# Designing a minibinder against HisIE

The target is the bacterial histidine biosynthesis bifunctional protein HisIE, or possibly one domain of it.

Target sequence: MQKIEGFPDFEKRSGLLVAIIQDVATKEVLMHGSMNRAALWLTLHTKTVWLWSTSRQEMWHKGATSDSVMEVVWIKHDCDGDAILVGVKVAGTGHACHKNRVSCFDNVVECDKVPDRLIFDDIDFTPKGGASHV

Starting minibinder sequence: SSEEEKEKYKKELAELLQELIEAKEKGNLDEKTRKQLDEYIKLFEEAKEDFDVDEQFYKEIKNLVEQVERKIQ

Predicted structure:
């Protein structure tokens, strides 16, 4: 057994973890990304966020060139160990998004207003009397 | 993996790190890039000493070193 108890499990996602970055003060989710083993190691040792870009196939030190370094306060993994939640303080200009926004997650999809055009042919995702969200 | 495999990858990481040091010294680097390379070198020296270096970790660090070397050319 190659897992360390209480340590994330890179095997489940082909050597990668899902990393969710959250502001510790506001609890706002700022962005998400992937980490390979080296990215997690660097994140833990520098206390800054390092990610693996799956689209570019390269390491990415978040905020290093834009004066928006995120200071890592804590890291938690999920029950299965294949995702981590990274609590950060945002330094510098205070934005986490490459589009100079505080969070990458400010693009709203209205969950309780589903126009007919959002219902996909051949697949019934229409909400029916259930909870407003999954 | 055995202790022999761990020592193999620690040695390979040390050689890779030496390549990065030589690339830094040969490059005509601005202050920001040189400072960033110094930080990478320090971090990789610590990784060599503290981490259970296996083949996968070595490959990931090698990829990062290659990424850095492309940036300084």
């Amino acid at each position: 057994m190659q897992k360390i108890e209480g340590f994330p499990d890179f095997e489940k996602r082909s050597g990668l973890l899902v990393a969710i970055i959250q502001d510790v003060a506001t609890k706002e989710v700022l962005m998400h990304g992937s980490m390979n083993r080296a990215a997690l190691w660097l994140t833990l040792h520098t206390k800054t966020v390092w990610l693996w870009s799956t689209s570019r196939q390269e390491m990415w030190h978040k905020g290093a060139t834009s004066d928006s370094v995120m200071e890592v306060v804590w890291i938690k993994h999920d029950c299965d160990g294949d995702a981590i939640l990274v609590g950060v303080k945002v330094a510098g200009t205070g934005h986490a998004c490459h589009k100079n926004r505080v969070s990458c997650f400010d693009n709203v999809v209205e969950c309780d207003k589903v126009p007919d055009r959002l219902i996909f042919d051949d697949i019934d995702f229409t909400p029916k009397g259930g909870a407003s969200h999954v | 993996s055995s202790e022999e495999e761990k020592e193999k990858y620690k040695k390979e990481l040390a050689e890779l790190l030496q390549e990065l040091i030589e690339a830094k010294e040969k490059g005509n680097l601005d202050e920001k890039t040189r400072k960033q390379l110094d930080e990478y070198i320090k971090l990789f020296e610590e990784a060599k000493e503290d981490f259970d270096v296996d083949e996968q970790f070595y490959k990931e660090i090698k990829n990062l070193v290659e990424q850095v070397e492309r940036k300084i050319q």

All structures and outcomes here come from computation, and none is an experimental measurement.

## 1. A47P

Q: Binder Ala47, in the loop after helix 2, rests against target Trp41. How does A47P compare with the starting design?

A: It is predicted to improve binding and becomes the best design so far. Pro47 makes no lasting target contact, but binder Lys48 now meets Trp41. Proline restricts the backbone, which may hold the loop in a useful shape.

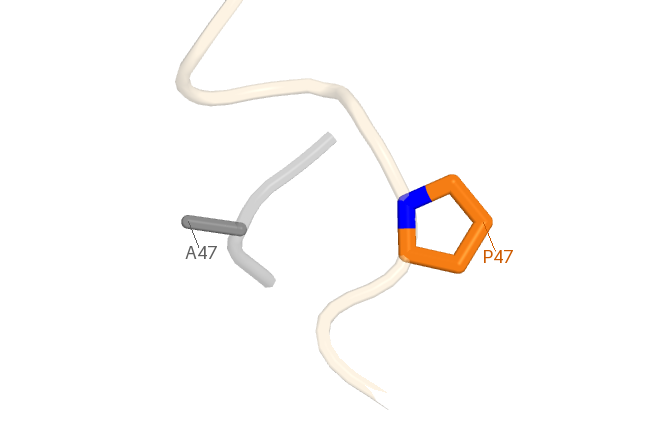
A47P, with the old binder overlaid on the new pose, the old side chain gray and the new one orange; target residues, blue in these close-ups, are too distant to appear. Here and below, any dashes link polar atoms that lie close in one sampled model; the text follows the consensus of the predictions, so the two can differ.

## 2. Q67K

Q: Binder Gln67, on helix 3, touches target Glu58 and Met59 and hydrogen-bonds to the Met59 backbone. What does Q67K do?

A: The replacement is predicted to weaken binding sharply, and no reliable bound arrangement emerges. A positive charge near Glu58 looks attractive, but lysine probably cannot reproduce the amide's backbone bond.

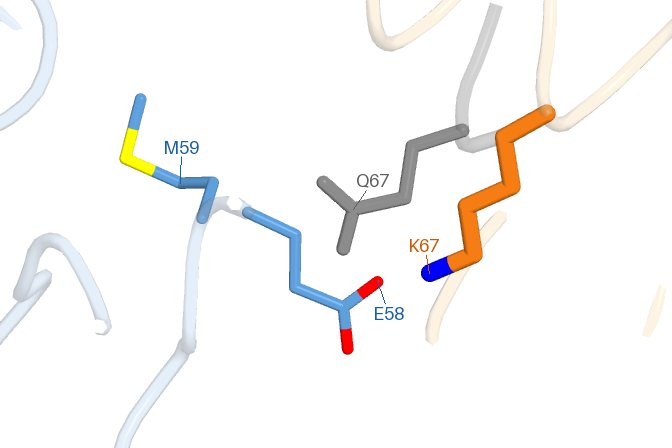
Q67K overlaid on the earlier pose, beside target Glu58 and Met59.

## 3. Q67E

Q: Q67E keeps the shape of the binder side chain beside target Glu58 and Met59 but makes it acidic. How does it fare?

A: This design badly underperforms in silico and cannot be placed with confidence. Charged glutamate cannot donate a hydrogen bond, and Glu58 may repel it.

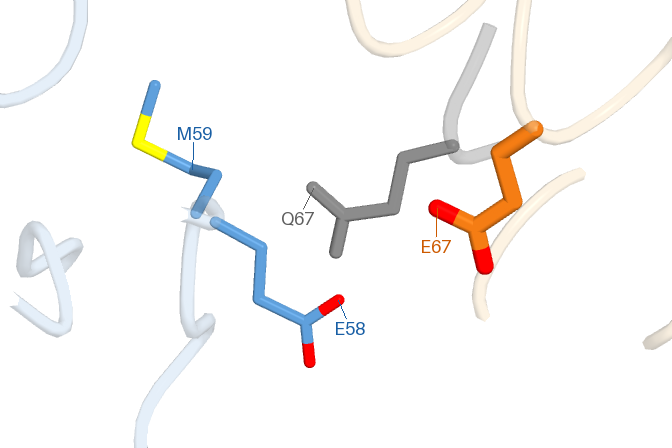
Q67E superposed on the earlier pose, with target Glu58 and Met59.

## 4. Q67Y

Q: What if Q67Y puts an aromatic ring where the binder's amide meets the target Met59 backbone?

A: It is predicted to impair binding severely, leaving the complex uncertain. Tyrosine's hydroxyl can form hydrogen bonds, but it probably lies too far out to stand in for the amide.

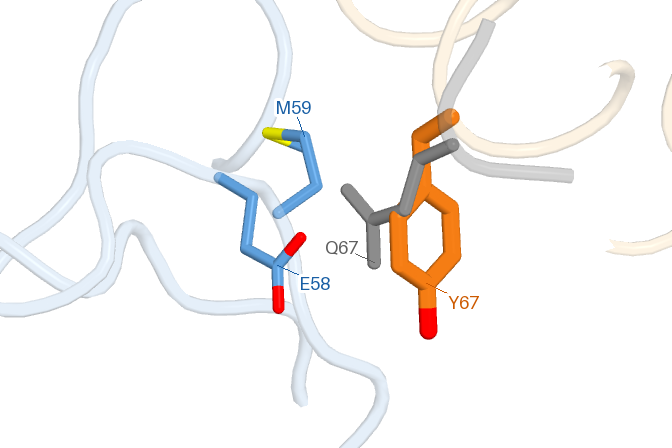
Q67Y near target Glu58 and Met59.

## 5. L43E

Q: Binder Leu43, on helix 2, lies against target Trp41, His45 and Thr46. What follows from L43E?

A: The replacement is predicted to weaken binding greatly, and no dependable pose is found. Burying a carboxylate against this largely nonpolar stretch of target helix would likely cost it favorable interactions with water.

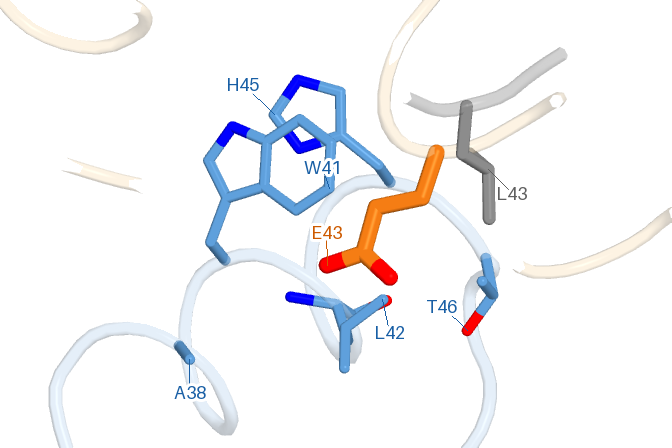
L43E overlaid on the earlier pose, with target Ala38, Trp41, Leu42, His45 and Thr46.

## 6. E60N

Q: Binder Glu60, on helix 3, touches target Asn36 and hydrogen-bonds to the backbone of Arg37 and Ala38. What is the effect of E60N?

A: The design underperforms by a wide margin in silico, with no trustworthy placement. Glutamate seems to cap the start of a target helix, where exposed backbone NH groups favor a negative charge. Asparagine is both shorter and neutral.

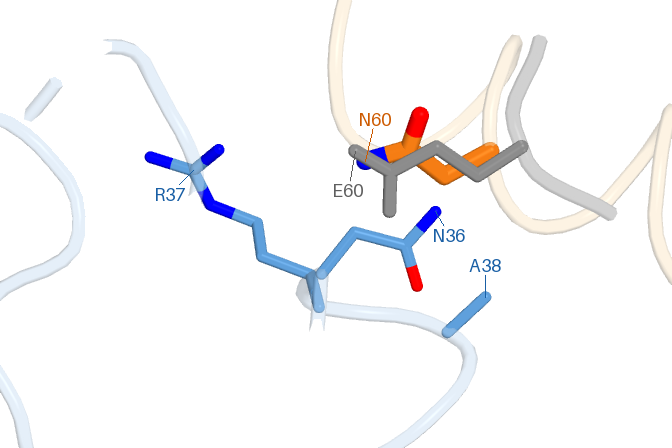
E60N beside target Asn36, Arg37 and Ala38.

## 7. E46I

Q: Binder Glu46, in the loop after helix 2, touches target His45. How does the nonpolar replacement E46I compare?

A: Predicted binding is essentially unchanged, so Glu46 stays. Ile46 reaches both Trp41 and His45, but the added contact brings no clear gain. The acidic group appears dispensable in this design.

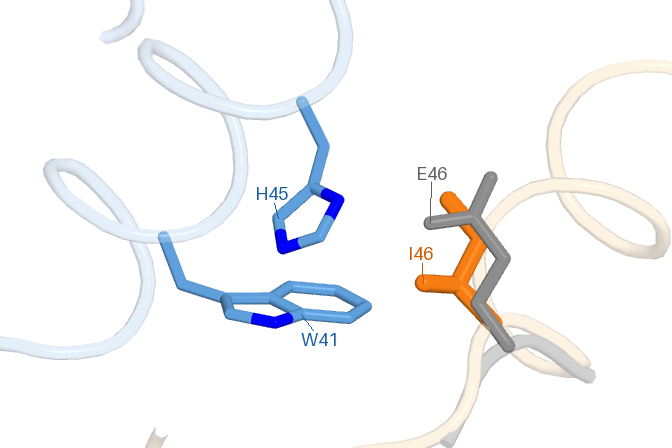
E46I with target Trp41 and His45.

## 8. Q67W

Q: Q67W exchanges the binder glutamine that meets target Glu58 and Met59 for tryptophan. What happens?

A: It is predicted to impair binding heavily, and the model settles on no convincing complex. The indole has a hydrogen-bond donor, but its rigid bulk may keep that group from the Met59 backbone.

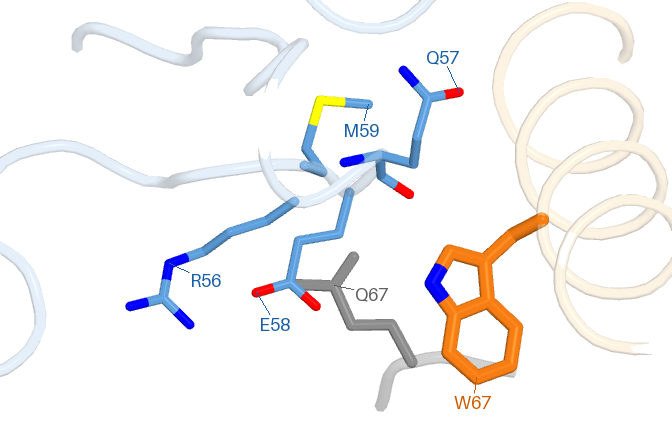
Q67W overlaid on the earlier pose, with target Arg56, Gln57, Glu58 and Met59.

## 9. D54T

Q: Binder Asp54, in the loop before helix 3, forms a salt bridge with target Arg37. How does D54T fare?

A: The design falls far behind in silico and lacks a well-defined bound position. Neutral threonine cannot form the salt bridge, which may be part of the problem.

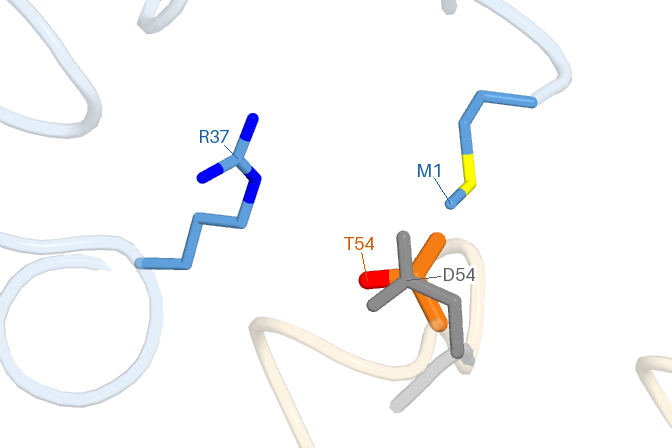
D54T with target Met1 and Arg37.

## 10. D54E

Q: D54E lengthens the binder side chain that pairs with target Arg37 while keeping its charge. What is the result?

A: This too is predicted to weaken binding sharply, with no reliable pose. Charge alone does not suffice. Aspartate's short reach may position the salt bridge, or help shape the binder's own loop.

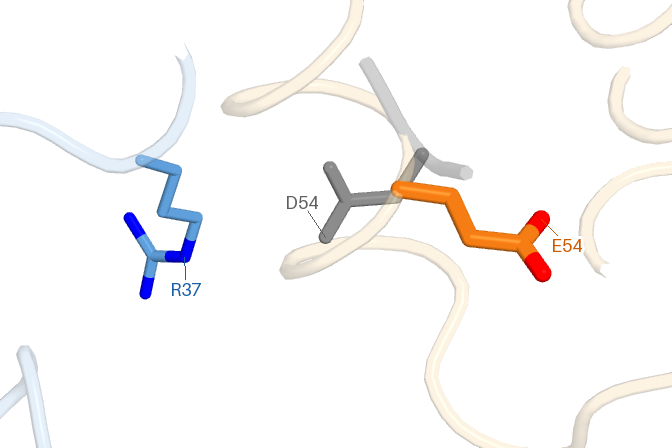
D54E next to target Arg37.

## 11. L43F

Q: L43F places an aromatic ring where binder Leu43 touches target Trp41, His45 and Thr46. How does it compare?

A: It underperforms in silico and is not kept. Phe43 still meets His45 and Thr46 but loses Trp41. Although nonpolar, the ring may be too broad and stiff to nestle beside the tryptophan.

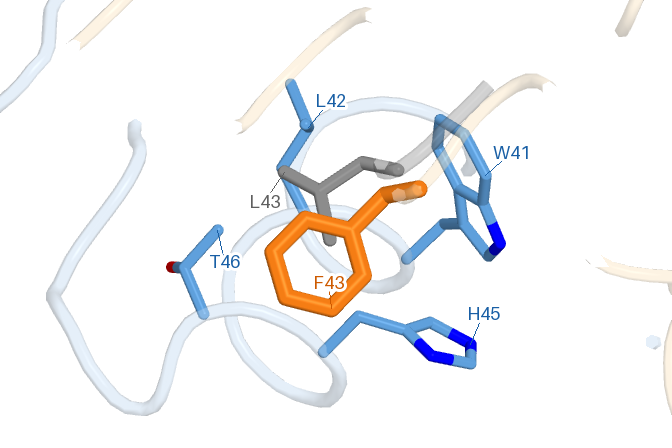
L43F among target Trp41, Leu42, His45 and Thr46.

## 12. Q67F

Q: What does Q67F, a wholly nonpolar replacement, do at the binder's contact with target Glu58 and Met59?

A: It is predicted to impair binding greatly, and the docking is again uncertain. Phenylalanine's side chain cannot make the backbone hydrogen bond. Together, the replacements here suggest a need for glutamine's particular reach and neutral amide.

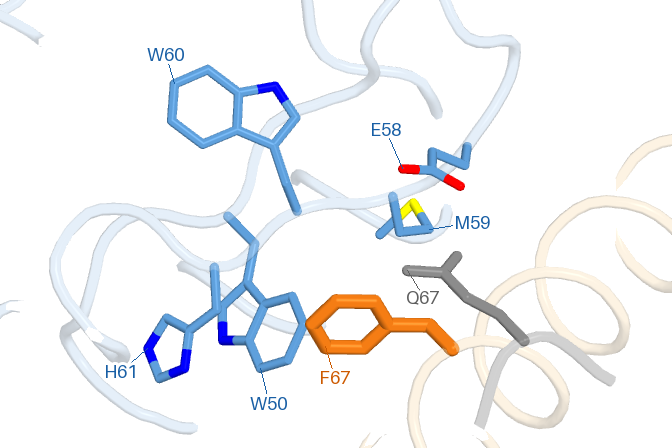
Q67F with target Trp50, Glu58, Met59, Trp60 and His61.

## 13. E46D

Q: E46D shortens the acidic binder side chain that touches target His45. What is the outcome?

A: The replacement is predicted to weaken binding. Asp46 has no persistent target contact, the binder shifts, and its Leu43 loses target Thr46. Since isoleucine was tolerated, nonpolar contact with His45 may matter more here than charge.

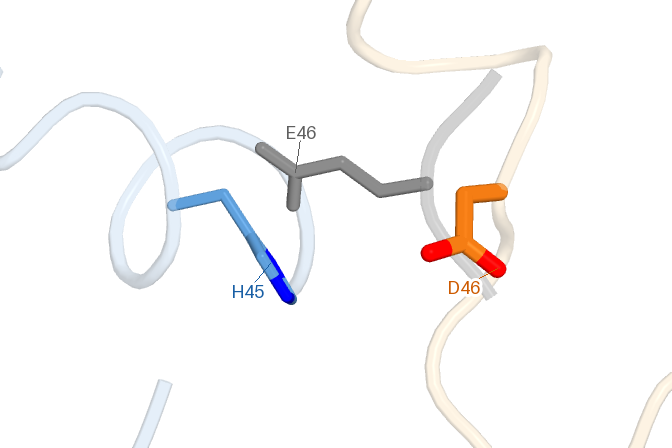
E46D near target His45.

## 14. L64W

Q: Binder Leu64, on helix 3, sits against target Met59. How does the bulkier L64W do?

A: This design underperforms severely in silico and yields no credible bound structure. Tryptophan may overfill the space, pushing helix 3 away from the backbone bonds made by binder Glu60 and Gln67.

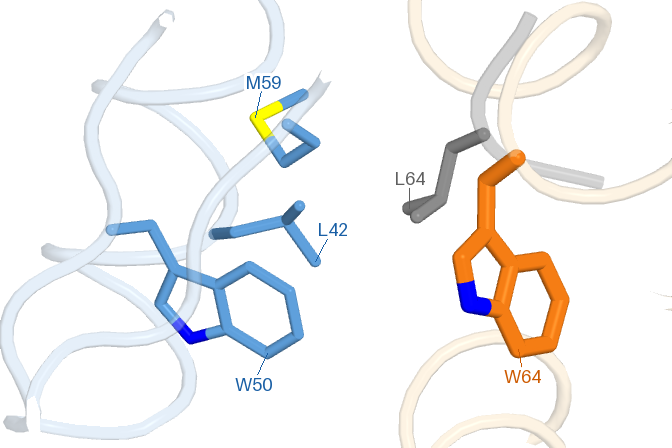
L64W superposed on the earlier pose, with target Leu42, Trp50 and Met59.

## 15. F44I

Q: Binder Phe44, on helix 2, has no consistent contact with the target. What comes of F44I?

A: It is predicted to strengthen binding, and joins A47P in the best design so far. Ile44 also stays off the target, yet the interface rearranges. Binder Gln36 gains target Trp50, Glu39 gains Thr46, and Tyr40 gains Leu42. Meanwhile binder Leu43 loses Thr46, Phe57 loses Trp41, and Ile61 loses Ala38. The smaller side chain may change how the binder's helices fit together and so reseat helix 2.

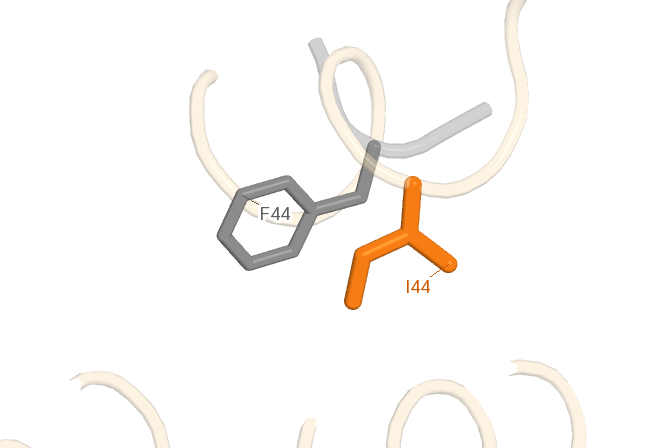
F44I with the old binder overlaid on the new pose and no target residue near enough to draw.

## 16. L43M

Q: Binder Leu43 now contacts target Ala38, Trp41 and Leu42. How does L43M change matters?

A: The new design outperforms the best design so far in silico and takes its place. Met43 touches the same residues, while binder Asp50 and Phe51 lose target Phe7, so the contacts alone do not explain the gain. A flexible, unbranched nonpolar chain may fit this patch more comfortably than leucine, a rigid ring or an acid.

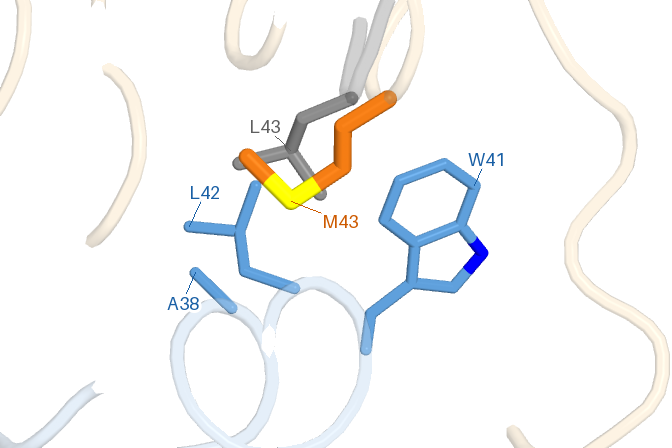
L43M with target Ala38, Trp41 and Leu42.

## 17. E60Q

Q: Binder Glu60 touches target Asn36 and Arg37 and bonds to the backbone of Arg37 and Ala38. What does the similarly sized E60Q do?

A: It is predicted to impair binding drastically, leaving no secure pose. Glutamine preserves the length that asparagine lacked, so the carboxylate itself is probably what this helix end needs.

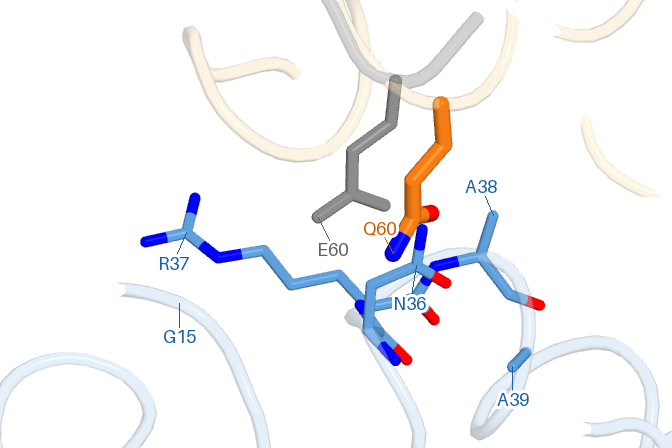
E60Q overlaid on the earlier pose, with target Gly15, Asn36, Arg37, Ala38 and Ala39.

## 18. E46L

Q: In the best design so far, binder Glu46 lies against target Trp41. How does E46L fare?

A: It underperforms heavily in silico. Leu46 touches His45 instead, binder Phe51 picks up Trp41, and binder Gln36 loses target Trp50. Helix 2 may be seated less well. Isoleucine was tolerated before F44I and L43M, so the difference could reflect either side-chain shape or the altered surroundings.

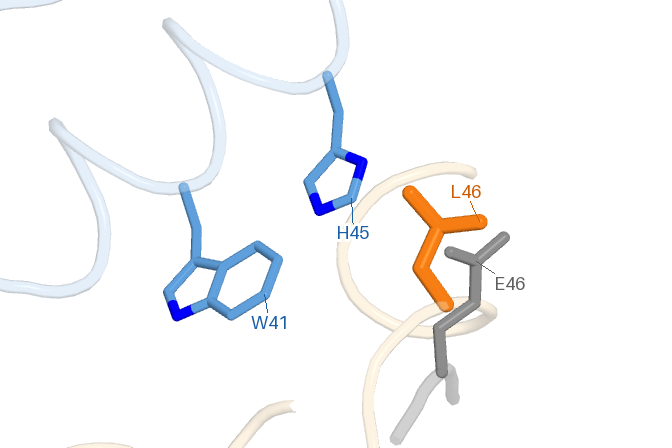
E46L beside target Trp41 and His45.

## 19. E46K

Q: E46K reverses the charge of the binder residue resting on target Trp41. What is the effect?

A: The replacement is predicted to weaken binding greatly and is not kept. Lys46 still touches Trp41, so the contacts offer no explanation. A positive charge may be unfavorable near binder Lys42 and Lys48.

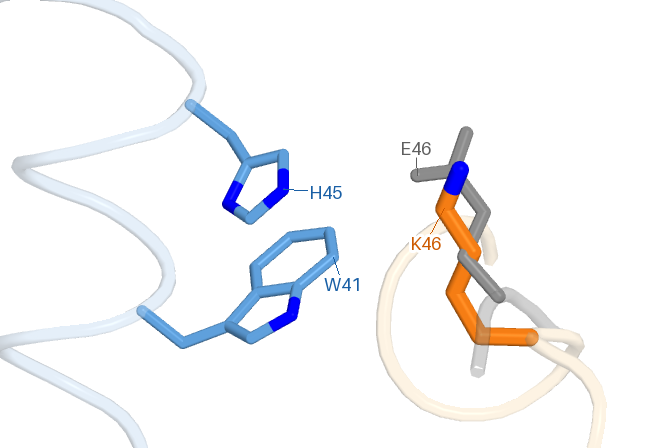
E46K with target Trp41 and His45.

## The final design

The best design overall is design 16, which carries A47P, F44I and L43M. It far outperforms the start in silico, and its interface is predicted with confidence.

Final sequence: SSEEEKEKYKKELAELLQELIEAKEKGNLDEKTRKQLDEYIKMIEEPKEDFDVDEQFYKEIKNLVEQVERKIQ

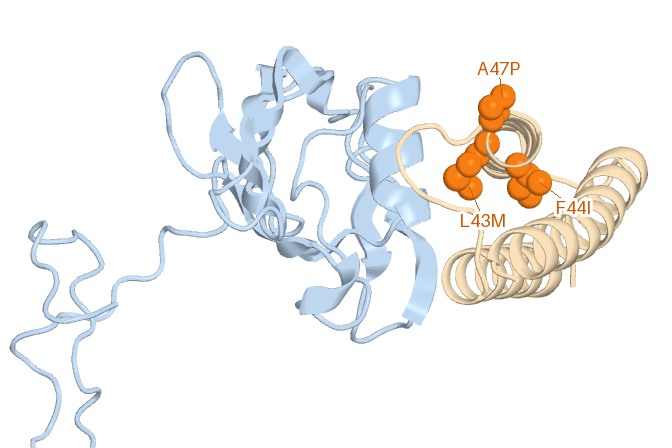
The final complex, with the target pale blue, the binder pale orange and the side chains that differ from the start as orange spheres.

## What this target wants from a binder

The predictions favor precise polar anchors: glutamate at binder position 60 for the backbone of target Arg37 and Ala38, aspartate at 54 for the Arg37 side chain, and glutamine at 67 for the Met59 backbone. Even close chemical relatives fare much worse at these positions.

They also favor moderately sized nonpolar side chains: methionine at binder position 43 against target Ala38, Trp41 and Leu42, and leucine at 64 against Met59. Binder Tyr40 and Phe57 add nonpolar contact, and Arg70 pairs with target Glu58, though none of these was varied. Binder Ile44 and Pro47 seem to help indirectly by shaping the binder, and glutamate remains the safest choice at 46.

The predictions argue against aromatic rings at binder positions 43, 64 and 67, an acid at 43, aspartate, leucine or lysine at 46, and changes to the charge or reach of the polar anchors.